# Editing a nanobody against a Puniceicoccales lytic transglycosylase domain

The starting design was a 126-residue nanobody, modelled with all three CDRs against a lytic transglycosylase domain-containing protein from Puniceicoccales.

Target: MKQFLKKLINHPTWFCLTCLTLGSLTGLLNGLSSRPSAPRPATPERVWRYIAQEAPKRGIDPQFVYAIAWAESSLNPRASSGYANGMMQLSEIAWDEVSNTSYQLAWNWHTNVYVAIDYLAFCKNFLEQNGHFSYPLLAACYRYGPYKVKAANYSLSQLPAPSNRIYQQLFAGNTAPVKTP

Starting nanobody: QVQLVESGGGPVEAGGSLRLSCAASGRTSRIKAFAWFRQAPGKEREFLSVLFLKKNRQSIADSVKGRFTMSRDPAKITVYLQMNGLKPEDTAVYYCAAITNALHGDYRDPENYDDWGQGTQVTVSS

Structure prediction before any mutation:
């Protein structure tokens, strides 16, 4: 925590000077001054729009990502299990695998979703490099971790069966079990 | 594979201090986190602290917060547990553990730790 907070404080100030040379947007300077703007409310429409924008950039079906957001938190940016936080329920270790930003940002739903899509991209790449990419296995990687999926020899039957109905459908091959707005 | 070796345990009087060490060797570049657990006779392993290596962030269990502190030697793959204000109920075998593979899971759950030391006994006399 201390090291991350120091890093965030030190780096945004430097980037603020860079933004001044490139632009005239006061809002951008405020975003870089270590006082981040409050995120917009997490309505289903806004969450879907953001996912639809970002997930395809990493070659991931946005309906799949939206389903995970519903399964993990019902789109609640304040959800916590004590070790996994925010809309996509990322653990700190999973966060650190793909992001240099503070885990305190897990409570910001834009950042949480952004980092979760990066984590899904990490898991997708892991599966592809091992010759086993599928959306059911990607869901298993998100729920249990990619190395547990590898230890199970990429077999869903060797992993605990999920009790969550959305995950049950994702494991069964339905990549879009939740209607989008 | 990672090997973990604890040291620094032993007898201590109530109110005293000990510093435990955990030296790691082997495939240490894969370590994502170190943790300390303890196990008193007849009890389950109890989570004490975790150090997330990427950002050097620690979390301490409420039961020992304010008395126990975890730290790391950045020049070596060694982590420490500083234990102050020791009480007889702190008597236990103390274990160092590491996460290399369990990227998603509760870090307070011993089942999410891939490598364990053999433990070091701490005995606090009244």
């Amino acid at each position: 925590m201390k090291q991350f907070l120091k890093k965030l404080i030190n780096h945004p100030t430097w980037f603020c000077l860079t933004c001044l040379t490139l632009g005239s947007l006061t809002g951008l300077l405020n975003g870089l001054s270590s006082r981040p703007s409050a995120p917009r409310p997490a309505t289903p429409e806004r969450v879907w729009r953001y996912i639809a924008q970002e997930a395809p950039k990493r070659g991931i079906d946005p309906q799949f990502v939206y389903a995970i957001a519903w399964a993990e938190s019902s789109l609640n940016p304040r959800a916590s299990s004590g070790y996994a936080n925010g809309m996509m329920q990322l653990s700190e270790i999973a966060w650190d695998e793909v992001s240099n930003t503070s885990y305190q940002l897990a409570w910001n739903w834009h950042t949480n979703v952004y980092v979760a899509i990066d984590y899904l991209a990490f898991c997708k790449n892991f599966l592809e490099q091992n010759g086993h990419f599928s959306y059911p296995l990607l869901a298993a990687c998100y729920r249990y971790g990619p190395y547990k999926v590898k230890a199970a020899n990429y077999s869903l039957s060797q992993l605990p069966a999920p009790s969550n109905r959305i995950y049950q459908q994702l494991f069964a091959g339905n990549t879009a079990p939740v209607k989008t707005p | 594979q990672v090997q973990l070796v604890e040291s620094g345990g032993g007898p201590v009087e109530a109110g005293g201090s000990l510093r435990l060490s955990c030296a790691a060797s082997g495939r240490t570049s894969r370590i994502k986190a170190f943790a300390w657990f303890r196990q008193a006779p007849g009890k389950e392993r109890e989570f004490l602290s975790v150090l997330f290596l990427k950002k050097n962030r620690q979390s301490i269990a409420d039961s020992v917060k304010g008395r126990f502190t975890m730290s790391r030697d950045p020049a070596k793959i060694t982590v420490y547990l500083q234990m102050n204000g020791l009480k007889p109920e702190d008597t236990a075998v103390y274990y160092c553990a590491a996460i290399t593979n369990a990227l998603h899971g509760d870090y307070r759950d011993p089942e999410n730790y891939d490598d364990w030391g053999q433990g070091t006994q701490v005995t606090v006399s009244s």

CDR1 and CDR2 paired basic side chains with the target's helical Glu92, Asp96 and Glu97. All three loops touched target Ile93, and CDR3 also reached Tyr83 and Tyr147. Numbering is sequential along each chain, without an antibody scheme. All structures and binding changes were computed predictions, not measurements.

## Glycine for Asn101, asparagine for His104

The first mutant had glycine in place of Asn101, which lay against target Tyr147, and asparagine in place of His104, which grazed target Ser91, Tyr142 and their surroundings. Afterwards, the binder was predicted to hold on more tightly than the starting design.

Asn104 hydrogen-bonded to the backbones of target Ser91 and Tyr142 and nestled against Leu90, Ala94 and Tyr119. Its compact amide probably suited those backbone groups, though glycine's flexibility may have helped. This became the running best.

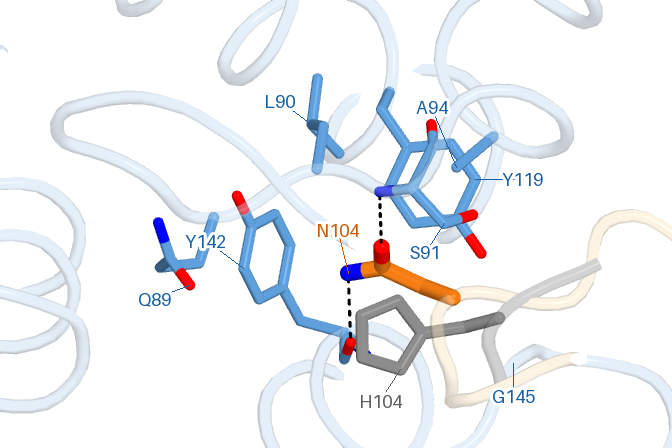
Asparagine (orange) in place of His104 (gray), with target residues including Ser91 and Tyr142 in blue. Only one of the repeated predictions is pictured each time, with dashes for its possible hydrogen bonds; the text follows the consensus of the predictions, so the two can differ.

## Tyrosine for Asp106, glutamate for Asn112

Tyrosine went in place of Asp106, which touched target Tyr83, and glutamate in place of Asn112, which skimmed target Lys148. Predicted affinity stood far below that of the running best. No reliable pose emerged to explain why.

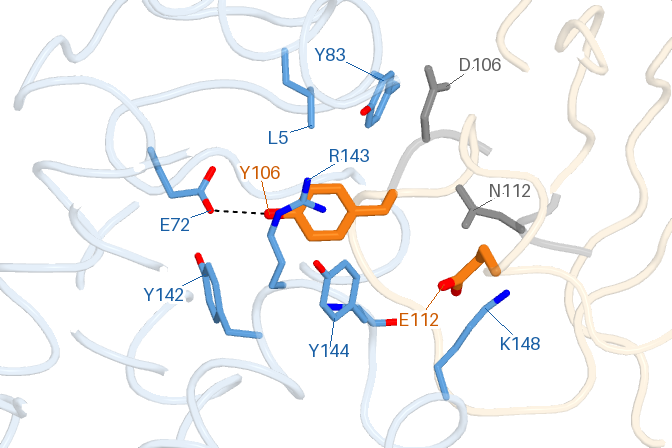
Tyrosine and glutamate at binder positions 106 and 112, with target Tyr83 and Lys148.

## Glycine for Leu103

Glycine went in place of Leu103, whose side chain met target Ile93 and whose backbone bonded to target Ser91 and Ala94. With it included, the binder was expected to underperform the running best. Of those contacts only the Ser91 bond survived, suggesting that a side chain here steadied the loop.

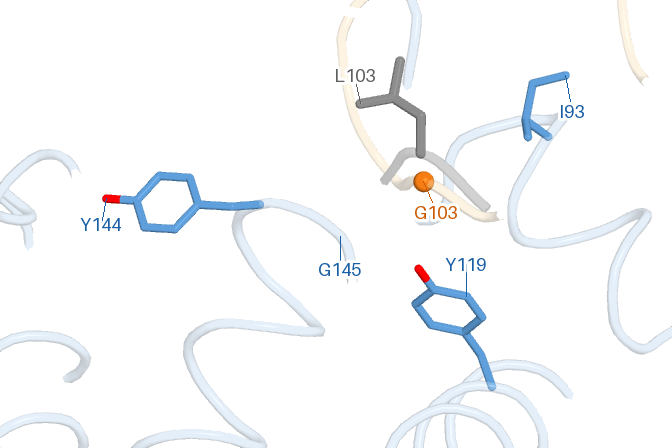
Glycine in place of Leu103, with target Ile93 and Tyr144.

## Glutamine for Arg108

Glutamine went in place of Arg108, which bonded to the target's Ser81 backbone and rested on Gly82. The prediction was that affinity would probably decrease. Glutamine only brushed Gly82, perhaps lacking arginine's reach.

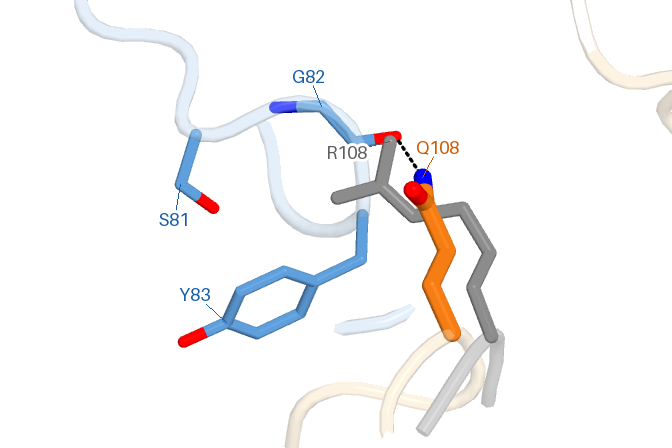
Glutamine in place of Arg108, with target Ser81, Gly82 and Tyr83.

## Phenylalanine for Lys54, lysine for Ala102

This mutant had phenylalanine in place of Lys54, which hydrogen-bonded to target Asp96 and Asn100, and lysine in place of Ala102, which contacted target Glu97, Tyr119 and Phe122. Introducing both sharply lowered predicted affinity. The pose was uncertain; lost bonds or crowding could have been responsible.

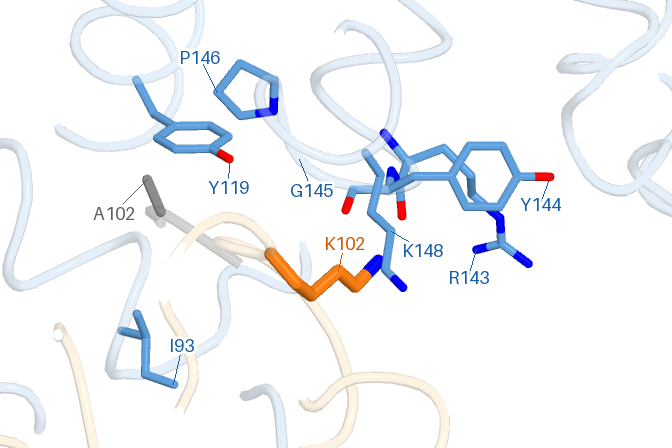
Lysine in place of Ala102, overlaid on the earlier pose, with target Ile93 and Tyr119.

## Aspartate for Arg30, arginine for Lys32

Aspartate went in place of Arg30, which had no stable target contact, and arginine in place of Lys32, which formed a salt bridge with target Glu97. The modelled binder then held on more tightly than the running best.

Arg32 kept the bridge and also leaned on target Ile93, while Asp30 stayed unengaged. Either the added packing or the altered charge might have helped. Both edits were kept.

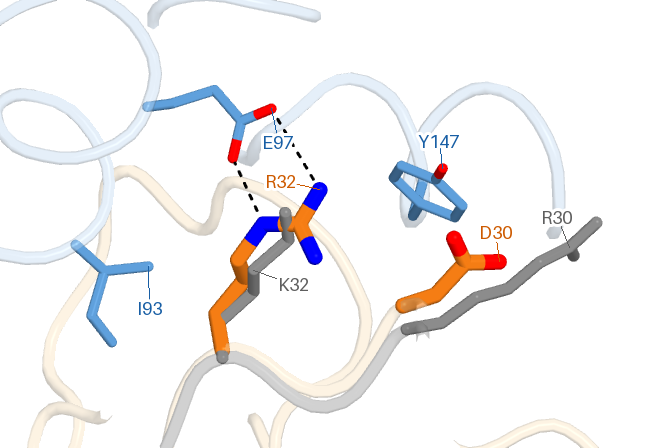
Aspartate and arginine at binder positions 30 and 32, with target Ile93, Glu97 and Tyr147.

## Methionine for Asp30, serine for Asn112

Next came methionine in place of the unengaged Asp30 and serine in place of Asn112, at the fringe of target Lys148. Predicted affinity stood about level with that of the running best. Met30 reached target Tyr147, but binder Ala102 lost its bond to target Tyr119, possibly offsetting the gain. Neither edit was kept.

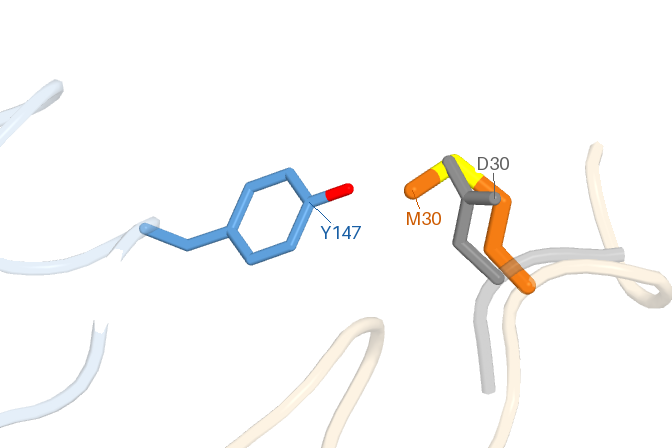
Methionine in place of Asp30, with target Tyr147.

## Threonine for Asn104

Threonine went in place of Asn104, which linked the backbones of target Ser91 and Tyr142. With this edit, the binder was expected to fall far short of the running best. No dependable pose resulted, but a shorter, branched side chain plausibly could not span that gap.

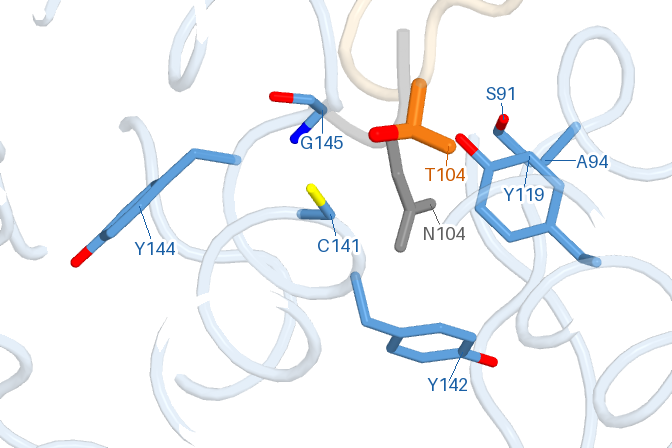
Threonine in place of Asn104, with target Ser91 and Tyr142.

## Methionine for Gly101, tyrosine for Asn104

This mutant put methionine in place of Gly101, which grazed target Ile93 and Tyr147, and tyrosine in place of the backbone-linking Asn104. Affinity was predicted to decrease steeply. The pose was unresolved, so crowding by these larger residues remained a guess.

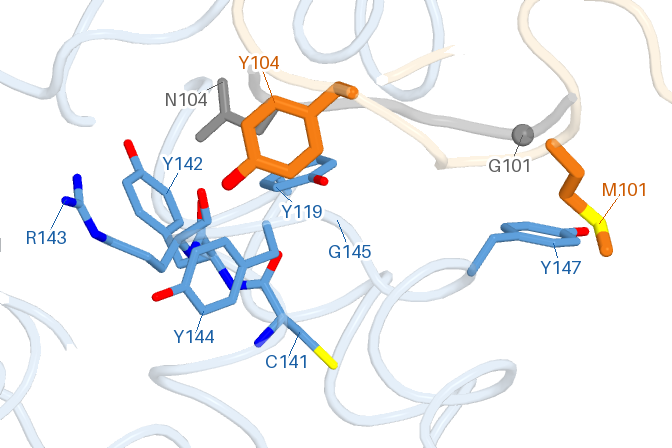
Methionine and tyrosine at binder positions 101 and 104, overlaid on the earlier pose, with target Tyr142 and Tyr147.

## Threonine for Leu103

Threonine went in place of Leu103, which still contacted target Ser91, Ile93 and Ala94. Introducing it raised predicted affinity over the running best.

Threonine preserved those contacts and added a hydrogen bond to the target's Tyr144 backbone. Offering both a methyl for packing and a hydroxyl for bonding probably outweighed some lost packing by binder Asn104. The edit was carried forward.

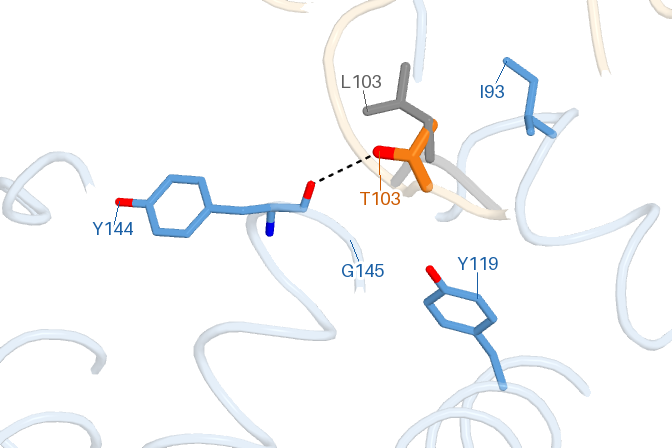
Threonine in place of Leu103, with target Ile93 and Tyr144.

## Serine for Ala102, alanine for Tyr107

Serine went in place of Ala102, which sat against target Glu97, Tyr119 and Phe122, and alanine in place of Tyr107, which touched target Tyr83 and Ile93. The binder was then predicted to hold on far more loosely than the running best.

Ser102 bonded to target Tyr119 but left Phe122, and Ala107 made no lasting contact. Lost aromatic packing was a likely cause, though neither edit was tested alone.

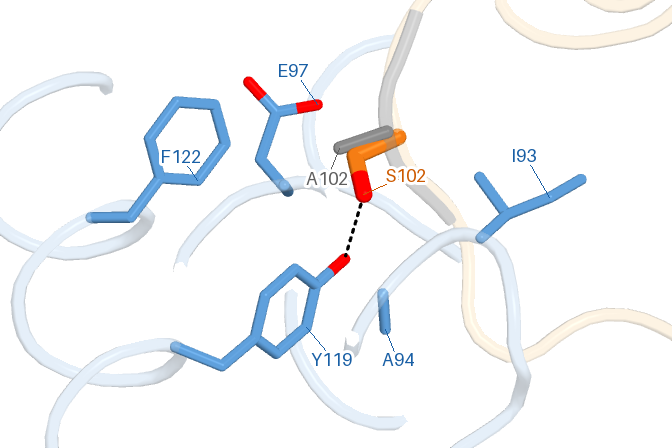
Serine in place of Ala102, with target Glu97, Tyr119 and Phe122.

## Glutamate for Phe52

Glutamate went in place of Phe52, which lay across target Glu92 and Ile93. Computed affinity stood far below that of the running best. The new side chain still touched Ile93 but brought a negative charge close to Glu92, probably trading ring packing for repulsion.

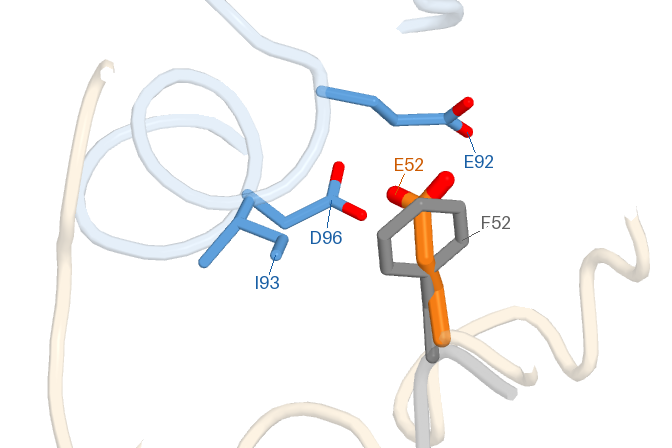
Glutamate in place of Phe52, with target Glu92, Ile93 and Asp96.

## Lysine for Arg57, aspartate for Ile99

This mutant had lysine in place of Arg57, salt-bridged to target Glu92, and aspartate in place of Ile99, which touched target Ile93. With both included, the binder was expected to underperform the running best.

Lysine kept the bridge, but binder Asp99 and Thr103 no longer packed against Ile93. That hydrophobic residue was probably a poor partner for aspartate, though lysine could have contributed.

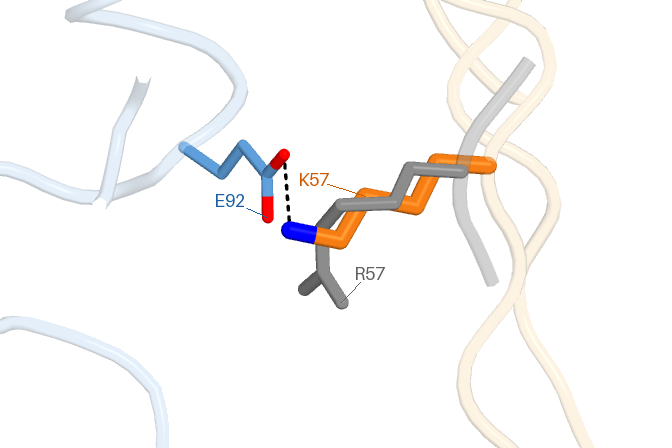
Lysine in place of Arg57, with target Glu92.

## Serine for Arg57, valine for Gly105

Serine went in place of Arg57, the partner of target Glu92, and valine in place of Gly105, which skimmed target Tyr83. Affinity was predicted to decrease. Ser57 made only a hydrogen bond to Glu92, while Val105 met target Tyr144. Lost charge pairing or loop strain may have outweighed the new contact.

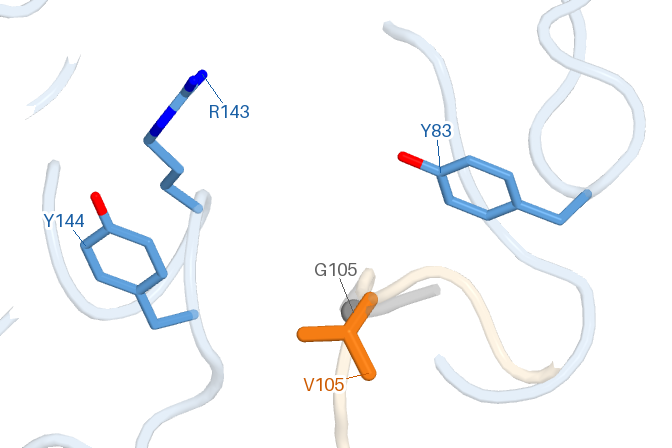
Valine in place of Gly105, with target Tyr83 and Tyr144.

## Isoleucine for Thr103, aspartate for Arg108

Isoleucine went in place of Thr103 and aspartate in place of Arg108, residues bonded to the target backbone at Tyr144 and Ser81 respectively. Introducing them greatly lowered predicted affinity. There was no trustworthy pose, but neither new side chain could donate a hydrogen bond, which may have mattered.

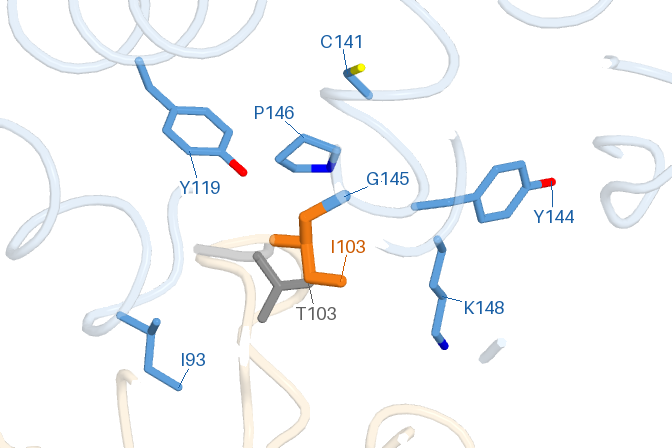
Isoleucine in place of Thr103, with target Ile93 and Tyr144.

## Lysine for Arg32, serine for Asn112

Lysine went in place of Arg32, which contacted target Ile93 and Glu97, and serine in place of Asn112, which brushed target Lys148. The modelled binder then held on more loosely than the running best. Those contacts all persisted, leaving the drop unexplained. Ser112 had appeared earlier without a net cost, hinting that arginine suited position 32 better.

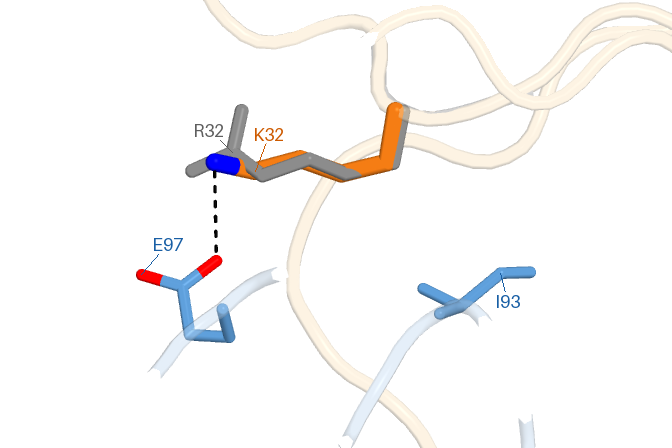
Lysine in place of Arg32, with target Ile93 and Glu97.

## What this target wants from a binder

The overall best carried Asp30, Arg32, Gly101, Thr103 and Asn104. It was predicted to bind far better than the start, with a confidently modelled interface.

Final nanobody: QVQLVESGGGPVEAGGSLRLSCAASGRTSDIRAFAWFRQAPGKEREFLSVLFLKKNRQSIADSVKGRFTMSRDPAKITVYLQMNGLKPEDTAVYYCAAITGATNGDYRDPENYDDWGQGTQVTVSS

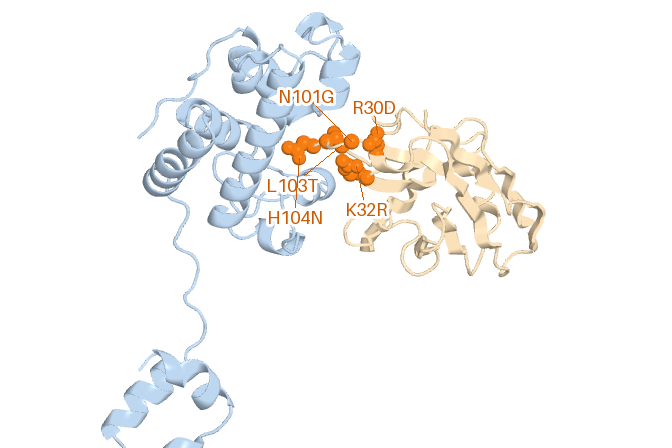
The final complex, with the target pale blue, the binder pale orange and side chains changed from the start as orange spheres.

The predictions favored basic residues facing the target's acidic helix: binder Arg32 with Glu97, Lys54 and Lys55 with Asp96, and Arg57 with Glu92. Around target Ile93 they favored hydrophobic or aromatic side chains, supplied by binder Phe52, Ile99 and Tyr107.

In CDR3, they favored small residues at 101 and 102, and hydrogen bonds to the target backbone from compact Thr103 and Asn104 and long Arg108.

Single edits argued against an acid at binder position 52, glycine at 103, threonine at 104 and glutamine at 108. Less certainly, paired edits argued against bulk at 101, 102 or 104, an acid at 99, and removing the ring at 107.